The target was small ribosomal subunit protein bS6 from Candidatus Gottesmanbacteria.

Target sequence: MQRKYELMLVLRPDFGIEEKPIREFVKKVSGDREVVELTIMGKKRLAYTIKKQTEGVYVAVTIAGPALKVVELEKQFKQGTDVLRYLLIVKE

Starting nanobody (VHH) sequence: ELQLVESGGGLVQAGGSLTVSCAASGSFSYFISMGWSRQAPGKERELVAEITGSGSTRYADTVKGRFTISRDNAKNTLYLQMNSLKPEDTAMYYCAALVVNKGVRQIDTYWGQGTQVTVSG

Every structure and effect on binding described here is a prediction model's estimate, presumably a sensible one, and none was measured.

The first mutant carried T109P in the binder's CDR3 (numbering is sequential along each chain), and the model found it more likely to bind than the start. Threonine had rested against A47 in a target loop, and proline did the same. The contacts therefore did not explain the gain, although proline's ring may have helpfully stiffened the backbone. This mutant became the best design so far.

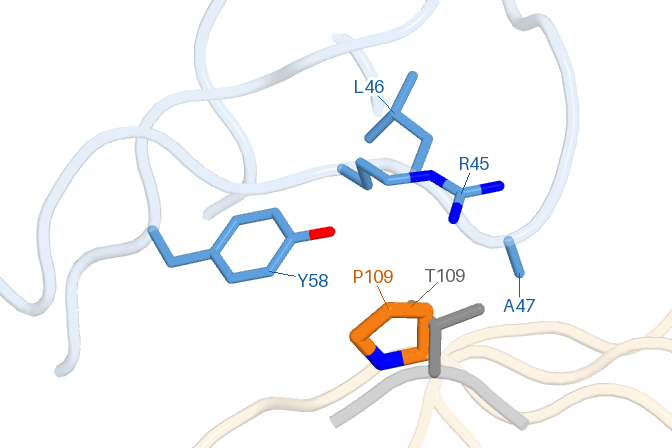
T109P beside target R45, L46, A47 and Y58, with the old side chain gray, the new one orange and the target's residues blue. Each close-up shows one of several predicted models, with close polar atoms joined by dashes; the text follows the consensus of the predictions, so the two can differ.

The CDR3 swap V100L made predicted binding far less likely. Valine had lain against target M8, on a strand, whereas with leucine the model could not place the binder reliably. Both side chains are hydrophobic, so shape was the probable cause: leucine reaches farther and branches at a different carbon. Valine stayed.

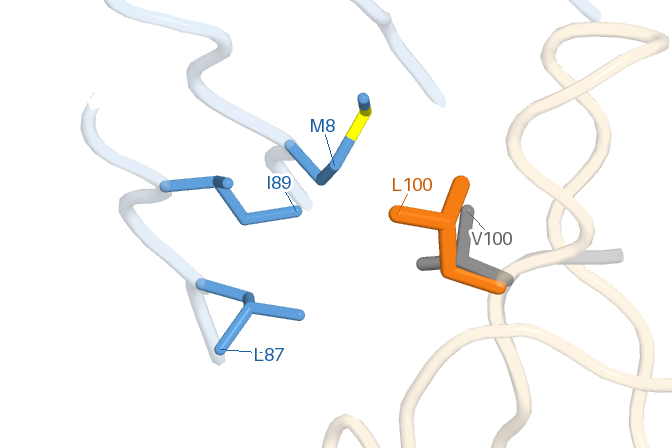
V100L with target M8, L87 and I89.

With G35Y in CDR1 and R105Y in CDR3, the binder was far less likely to bind, by the model. Its R105 had formed salt bridges with target E6 and E37 and hydrogen bonds with T39, T62 and the backbone of A60, a network that an uncharged tyrosine could hardly reproduce. Binder G35 had only grazed target Y48, perhaps with no room for a ring. No dependable complex emerged, and either swap could have been responsible. Both were dropped.

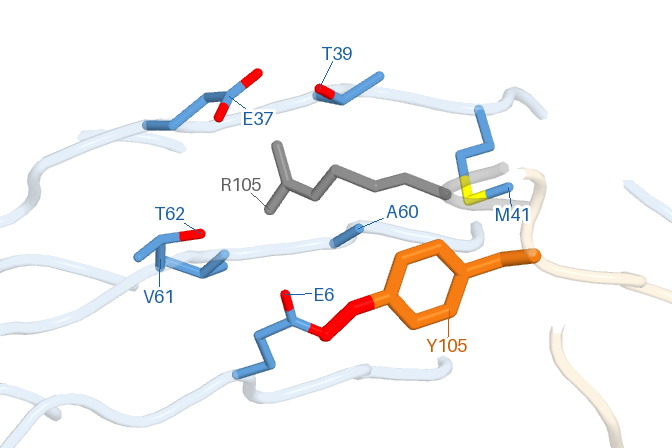
R105Y among target E6, E37, T39, A60 and T62.

K102L, in CDR3, gave a mutant that the model judged far more likely to bind. Lysine had held no lasting contact with the target, while leucine settled against target E6 and I89. Its branched hydrocarbon probably suited the isoleucine and the nonpolar stem of the glutamate better than a flexible, charged chain did. Binder R105 ceased to press on target A60, evidently a tolerable loss. The swap joined T109P in the best design so far.

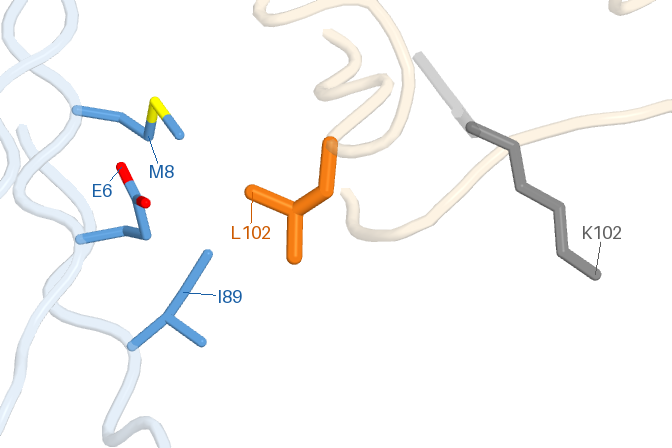
K102L near target E6, M8 and I89, with the old binder laid onto the new pose.

Pairing S33W with G35F in CDR1 sharply lowered the predicted likelihood of binding. Binder S33 had made a hydrogen bond to target Y48, and G35 had just reached the same tyrosine. The mutant had no trustworthy placement on the target. Aromatic rings may have crowded the space that Y48 occupied, but the effects of the swaps could not be separated, and neither was kept.

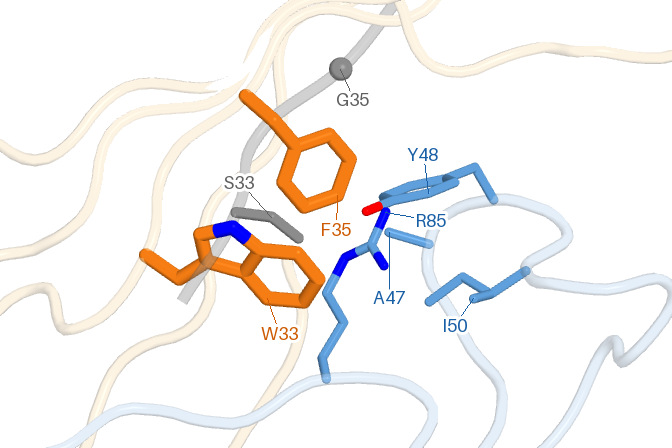
S33W and G35F with target A47, Y48, I50 and R85.

S33A in CDR1 and R58D in CDR2 together left the binder about as likely to bind as before, according to the model. Alanine gave up the hydrogen bond to target Y48 and only brushed that residue. Binder R58 had stood near the similarly positive target R85, and aspartate removed this repulsion without forming a stable contact of its own. A loss and a gain may have cancelled, or neither may have mattered much. The best design so far retained S33 and R58.

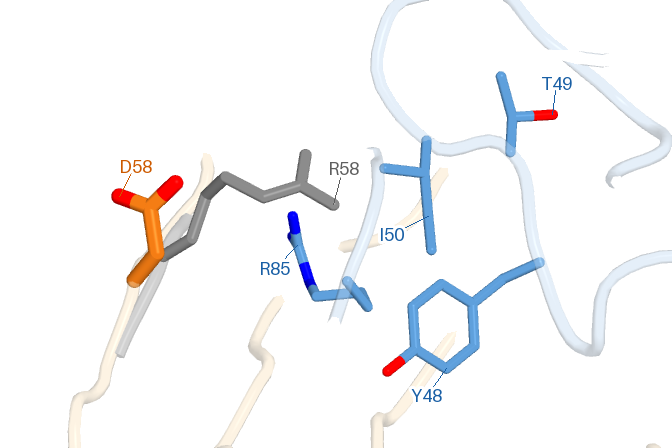
R58D with target Y48, T49, I50 and R85.

The CDR3 mutant I107L was predicted to be less likely to bind. Isoleucine had nestled among target M8, M41 and Y58, with its backbone hydrogen-bonded to target K44. Leucine preserved all of this except the contact with M8, and binder P109 newly reached target Y58. Since the two side chains are isomers, the position of the branch seemed to matter in fitting this hydrophobic patch. Isoleucine was retained.

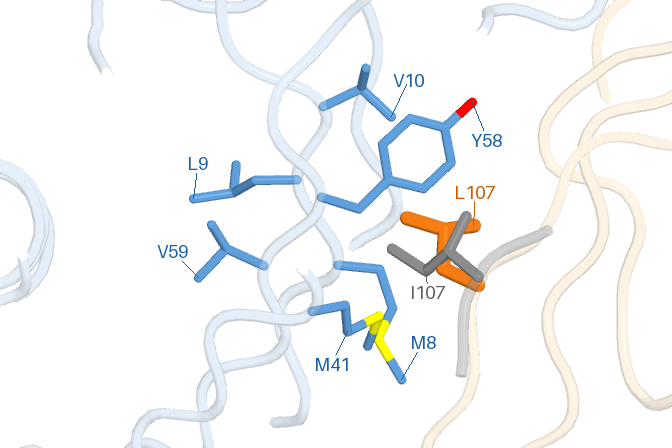
I107L among target M8, V10, M41 and Y58.

When A96L and Q106W were combined in CDR3, the model rated binding far less likely. Binder A96 had sat against target A47 and Y48, while Q106 had skimmed target M41 and K44. After the swaps, the arrangement of the two proteins was uncertain. Leucine may have overfilled a space suited to a methyl group, though the bulky tryptophan could also have done the damage. The pair was discarded.

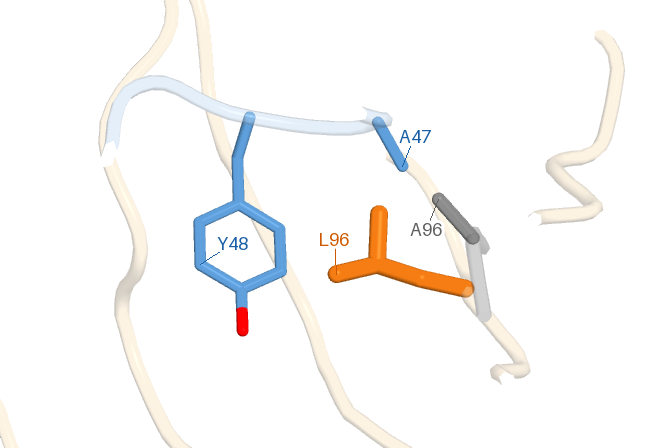
A96L beside target A47 and Y48.

L102G left the binder far less likely to bind in the model's estimate. Glycine removed the side chain that had covered target E6 and I89, and no well-defined complex remained. The lost contacts were probably only part of the cause, because the earlier lysine had allowed a defined complex without them. Glycine may also have made CDR3 too flexible. Leucine stayed.

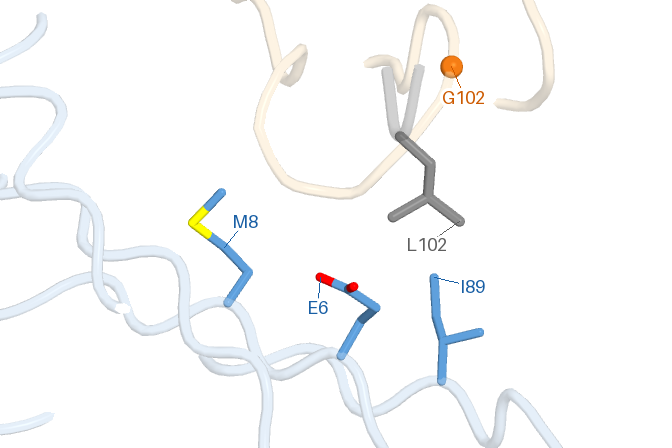
L102G with target E6, M8 and I89.

The model scored a mutant bearing S33R and G35D in CDR1 as far less likely to bind. Small, neutral residues beside target Y48, including the serine hydrogen-bonded to it, gave way to larger, charged ones, and the binder could no longer be positioned with confidence. Arginine might have been repelled by target R85, or aspartate might have been costly to bury near the tyrosine. Neither swap was carried forward.

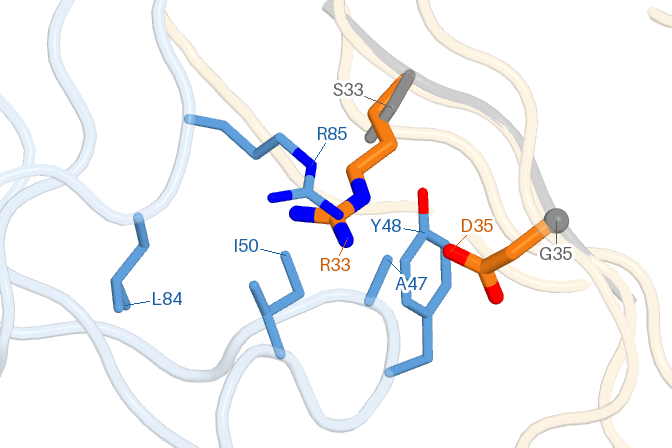
S33R and G35D near target A47, Y48, I50 and R85, with the mutant laid onto the earlier design's pose.

For S33D in CDR1 with P109A in CDR3, the computed chance of binding fell steeply. The contacts did not account for this. Aspartate kept the hydrogen bond to target Y48, leaned on that residue and added a salt bridge to target R85, while alanine still met target A47. Elsewhere, the backbone of binder M34 gained a hydrogen bond to target Y48, and binder L98 reached target Y58. Stripping water from the aspartate or losing proline's rigidity may have outweighed these additions, and the mutant was set aside.

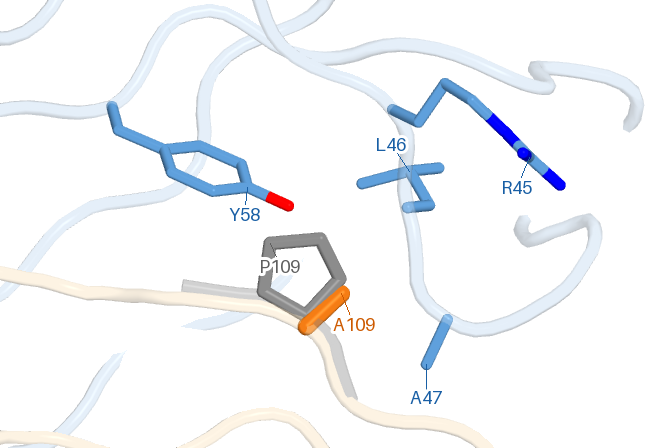
P109A beside target R45, L46, A47 and Y58.

L102F produced a binder far less likely to bind, by the model. Phenylalanine retained leucine's contacts with target E6 and I89 and spread onto M8 and L87. In addition, binder R105 again pressed on target A60, and binder P109 met target R45 and L46. These contacts offered no reason for the decline, though the rigid ring may have fitted only with some strain. The best design so far kept its leucine.

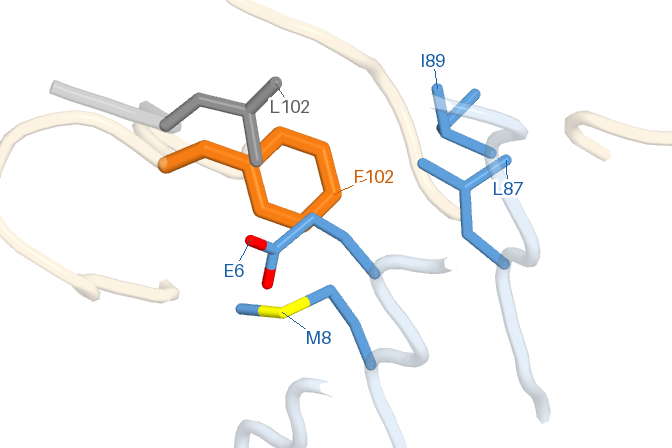
L102F among target E6, M8, L87 and I89.

R58W in CDR2 and P109W in CDR3 together raised the predicted likelihood of binding. Where proline had rested on target A47, W109 lay against target L46, A47, Y48, I50 and Y58 and made a hydrogen bond to Y58. A broad ring with a hydrogen-bond donor appeared well matched to this largely nonpolar surface. Binder W58 found no stable partner, although it removed the positive charge near target R85.

Nearby binder residues adjusted: A96 eased away from target A47 and Y48, L98 exchanged target A47 for R85, and R105 regained its close fit against target A60. This comparison alone could not apportion the credit. Both tryptophans joined L102 in the best design so far.

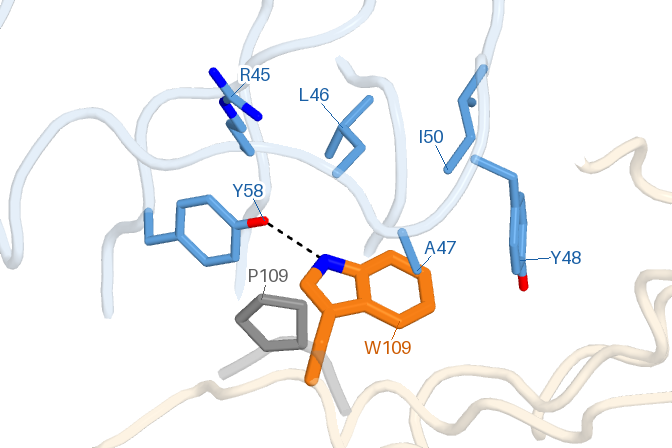
P109W with target L46, A47, Y48, I50 and Y58.

On that background, the CDR3 swap A96G made binding far less likely in the model. Alanine by then had only slight contact with target A47 and Y48, yet glycine left no convincing complex. So light a contact hardly explained so large an effect, and the alanine may instead have supported the shape of the base of CDR3. It was retained.

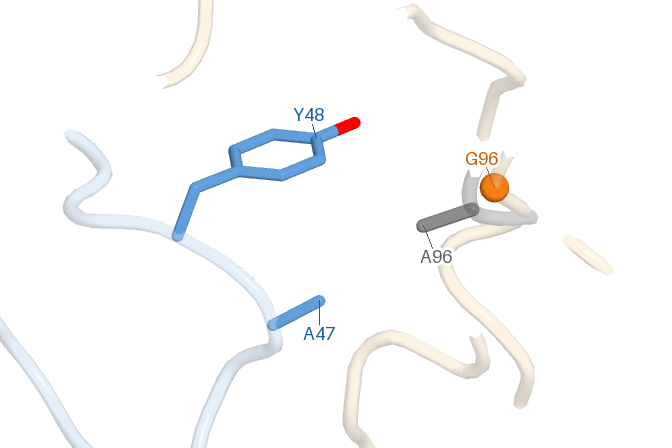
A96G near target A47 and Y48, with the mutant laid onto the earlier design's pose.

With S33G in CDR1, the binder was computed to be less likely to bind. Serine in this background only brushed target Y48 and R85, and glycine had no persistent contact at all. Because alanine had been tolerated earlier, albeit alongside R58D, a small side chain may have mattered more than the hydroxyl, by filling space or restraining the backbone. Serine stayed.

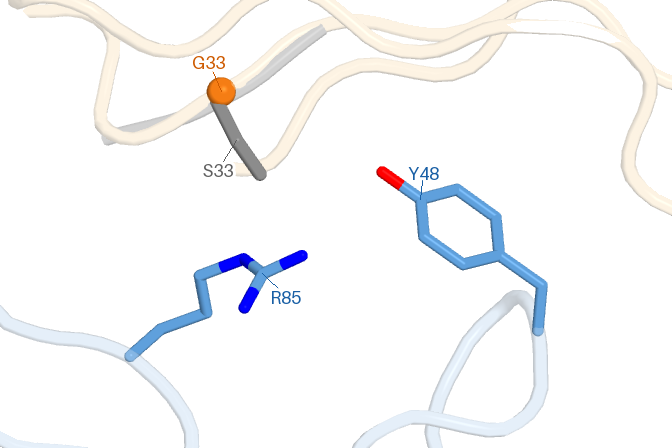
S33G beside target Y48 and R85.

W109P restored the CDR3 proline while leaving W58 in place, and the model considered this mutant less likely to bind. The broad contact shrank back to target A47, and the hydrogen bond to target Y58 vanished. Binder A96 returned to target A47 and Y48, L98 went back from target R85 to A47, and R105 loosened against target A60. This single swap showed that W109 contributed to the predicted gain in its own right, while the value of W58 remained unsettled. The tryptophan was kept.

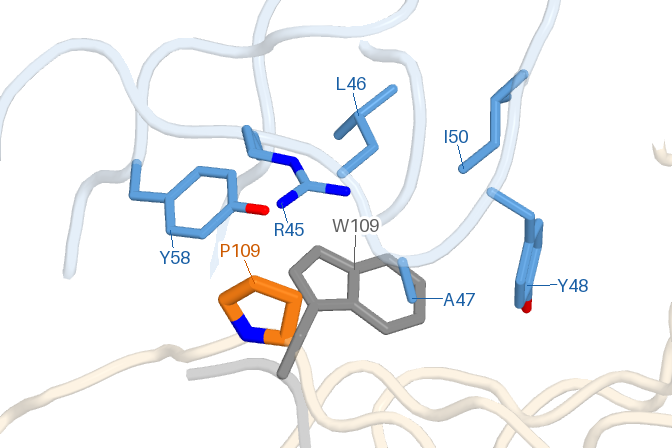
W109P with target L46, A47, Y48, I50 and Y58.

After the CDR3 swap I107R, predicted binding became far less likely. Isoleucine had occupied the patch formed by target M8, M41 and Y58, but with arginine the model reached no reliable arrangement. A long, positive side chain was presumably ill suited to that hydrophobic site, especially with target K44 close by. The swap was rejected.

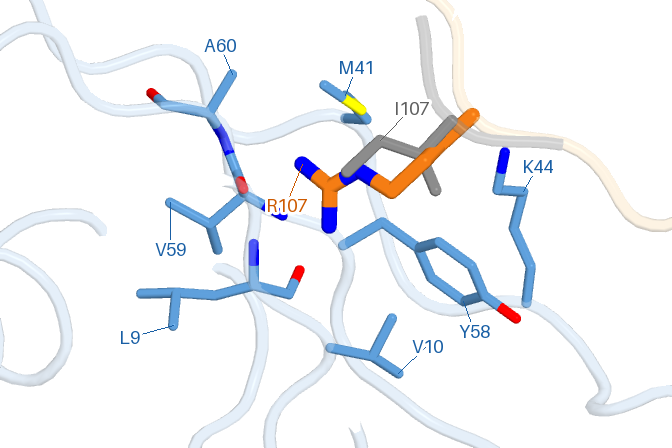
I107R near target V10, M41, K44 and Y58, with the mutant laid onto the earlier design's pose.

A mutant combining L102Y and I107N in CDR3 was, by the model, far less likely to bind. It exchanged both the leucine on target E6 and I89 and the isoleucine on target M8, M41 and Y58, and its position on the target was unresolved. An aromatic ring at binder position 102 and a charged group at 107 had each fared badly alone, so both the tyrosine and the polar asparagine were plausible causes. Neither was adopted.

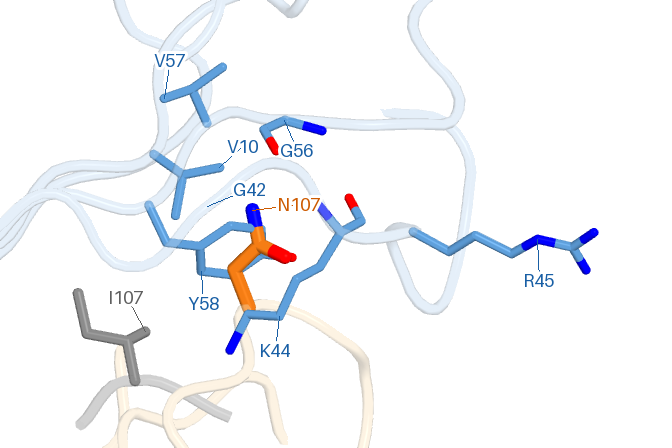
I107N near target V10, K44, R45 and Y58, with the mutant laid onto the earlier design's pose.

L102N greatly reduced the modelled likelihood of binding. Leucine had lain on target E6 and I89, whereas asparagine yielded no credible complex. The two residues are similar in size and branching, which suggested that the site favored leucine's nonpolar character as well as its shape. Leucine was kept.

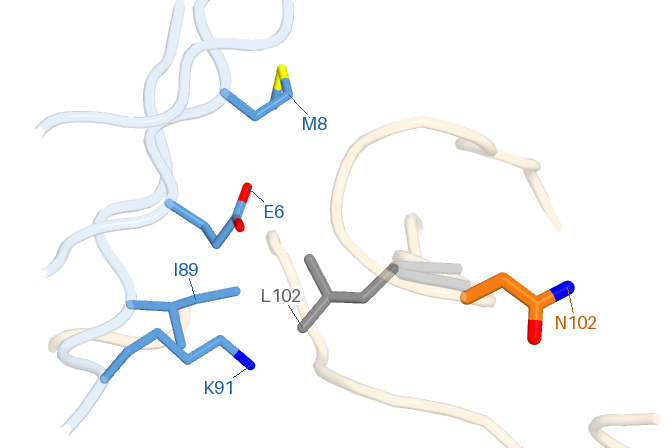
L102N with target E6, M8, I89 and K91.

The best design overall differed from the start by R58W, K102L and T109W. The model found it far more likely to bind than the starting nanobody and was confident of its interface.

Final sequence: ELQLVESGGGLVQAGGSLTVSCAASGSFSYFISMGWSRQAPGKERELVAEITGSGSTWYADTVKGRFTISRDNAKNTLYLQMNSLKPEDTAMYYCAALVVNLGVRQIDWYWGQGTQVTVSG

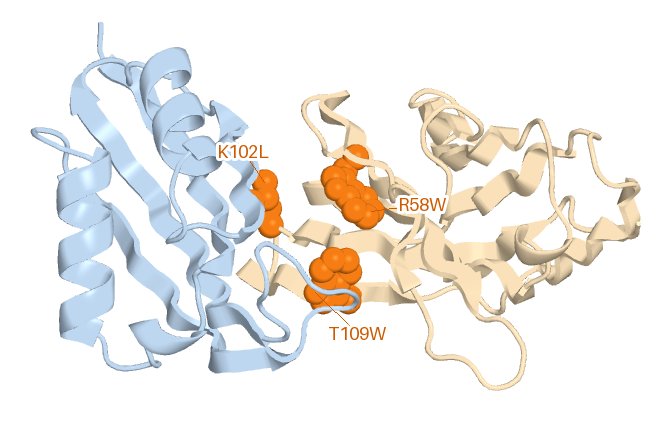
The whole final complex, with the target pale blue, the binder pale orange and the side chains that differ from the start as orange spheres.

Against this target, the predictions favored a CDR3 with closely fitted hydrophobic side chains. These were valine at binder position 100 on target M8, leucine at 102 on target E6 and I89, isoleucine at 107 among target M8, M41 and Y58, and tryptophan at 109 across the target loop around A47 and onto Y58. Charged contacts accompanied them, joining binder R105 to target E6 and E37, binder D108 to target K44, and binder E50 to target R85. Binder Y30 and I32 covered target L87, and binder L47 and E50 met target Y48. These supporting contacts were present in both the starting and final designs, although no single swap tested them.

The predictions also favored small, neutral binder residues near target Y48, namely S33, G35 and A96. Every mutant with bulk or charge there fared far worse, though always with a second swap present. The other changes to avoid, by the model, were glycine at binder positions 33, 96 or 102, polar or charged side chains at 102 or 107, an aromatic ring at 102, and even the seemingly conservative leucine at 100 or 107. Added contacts alone did not make predicted binding more likely, and the shape and polarity of each side chain appeared to matter more.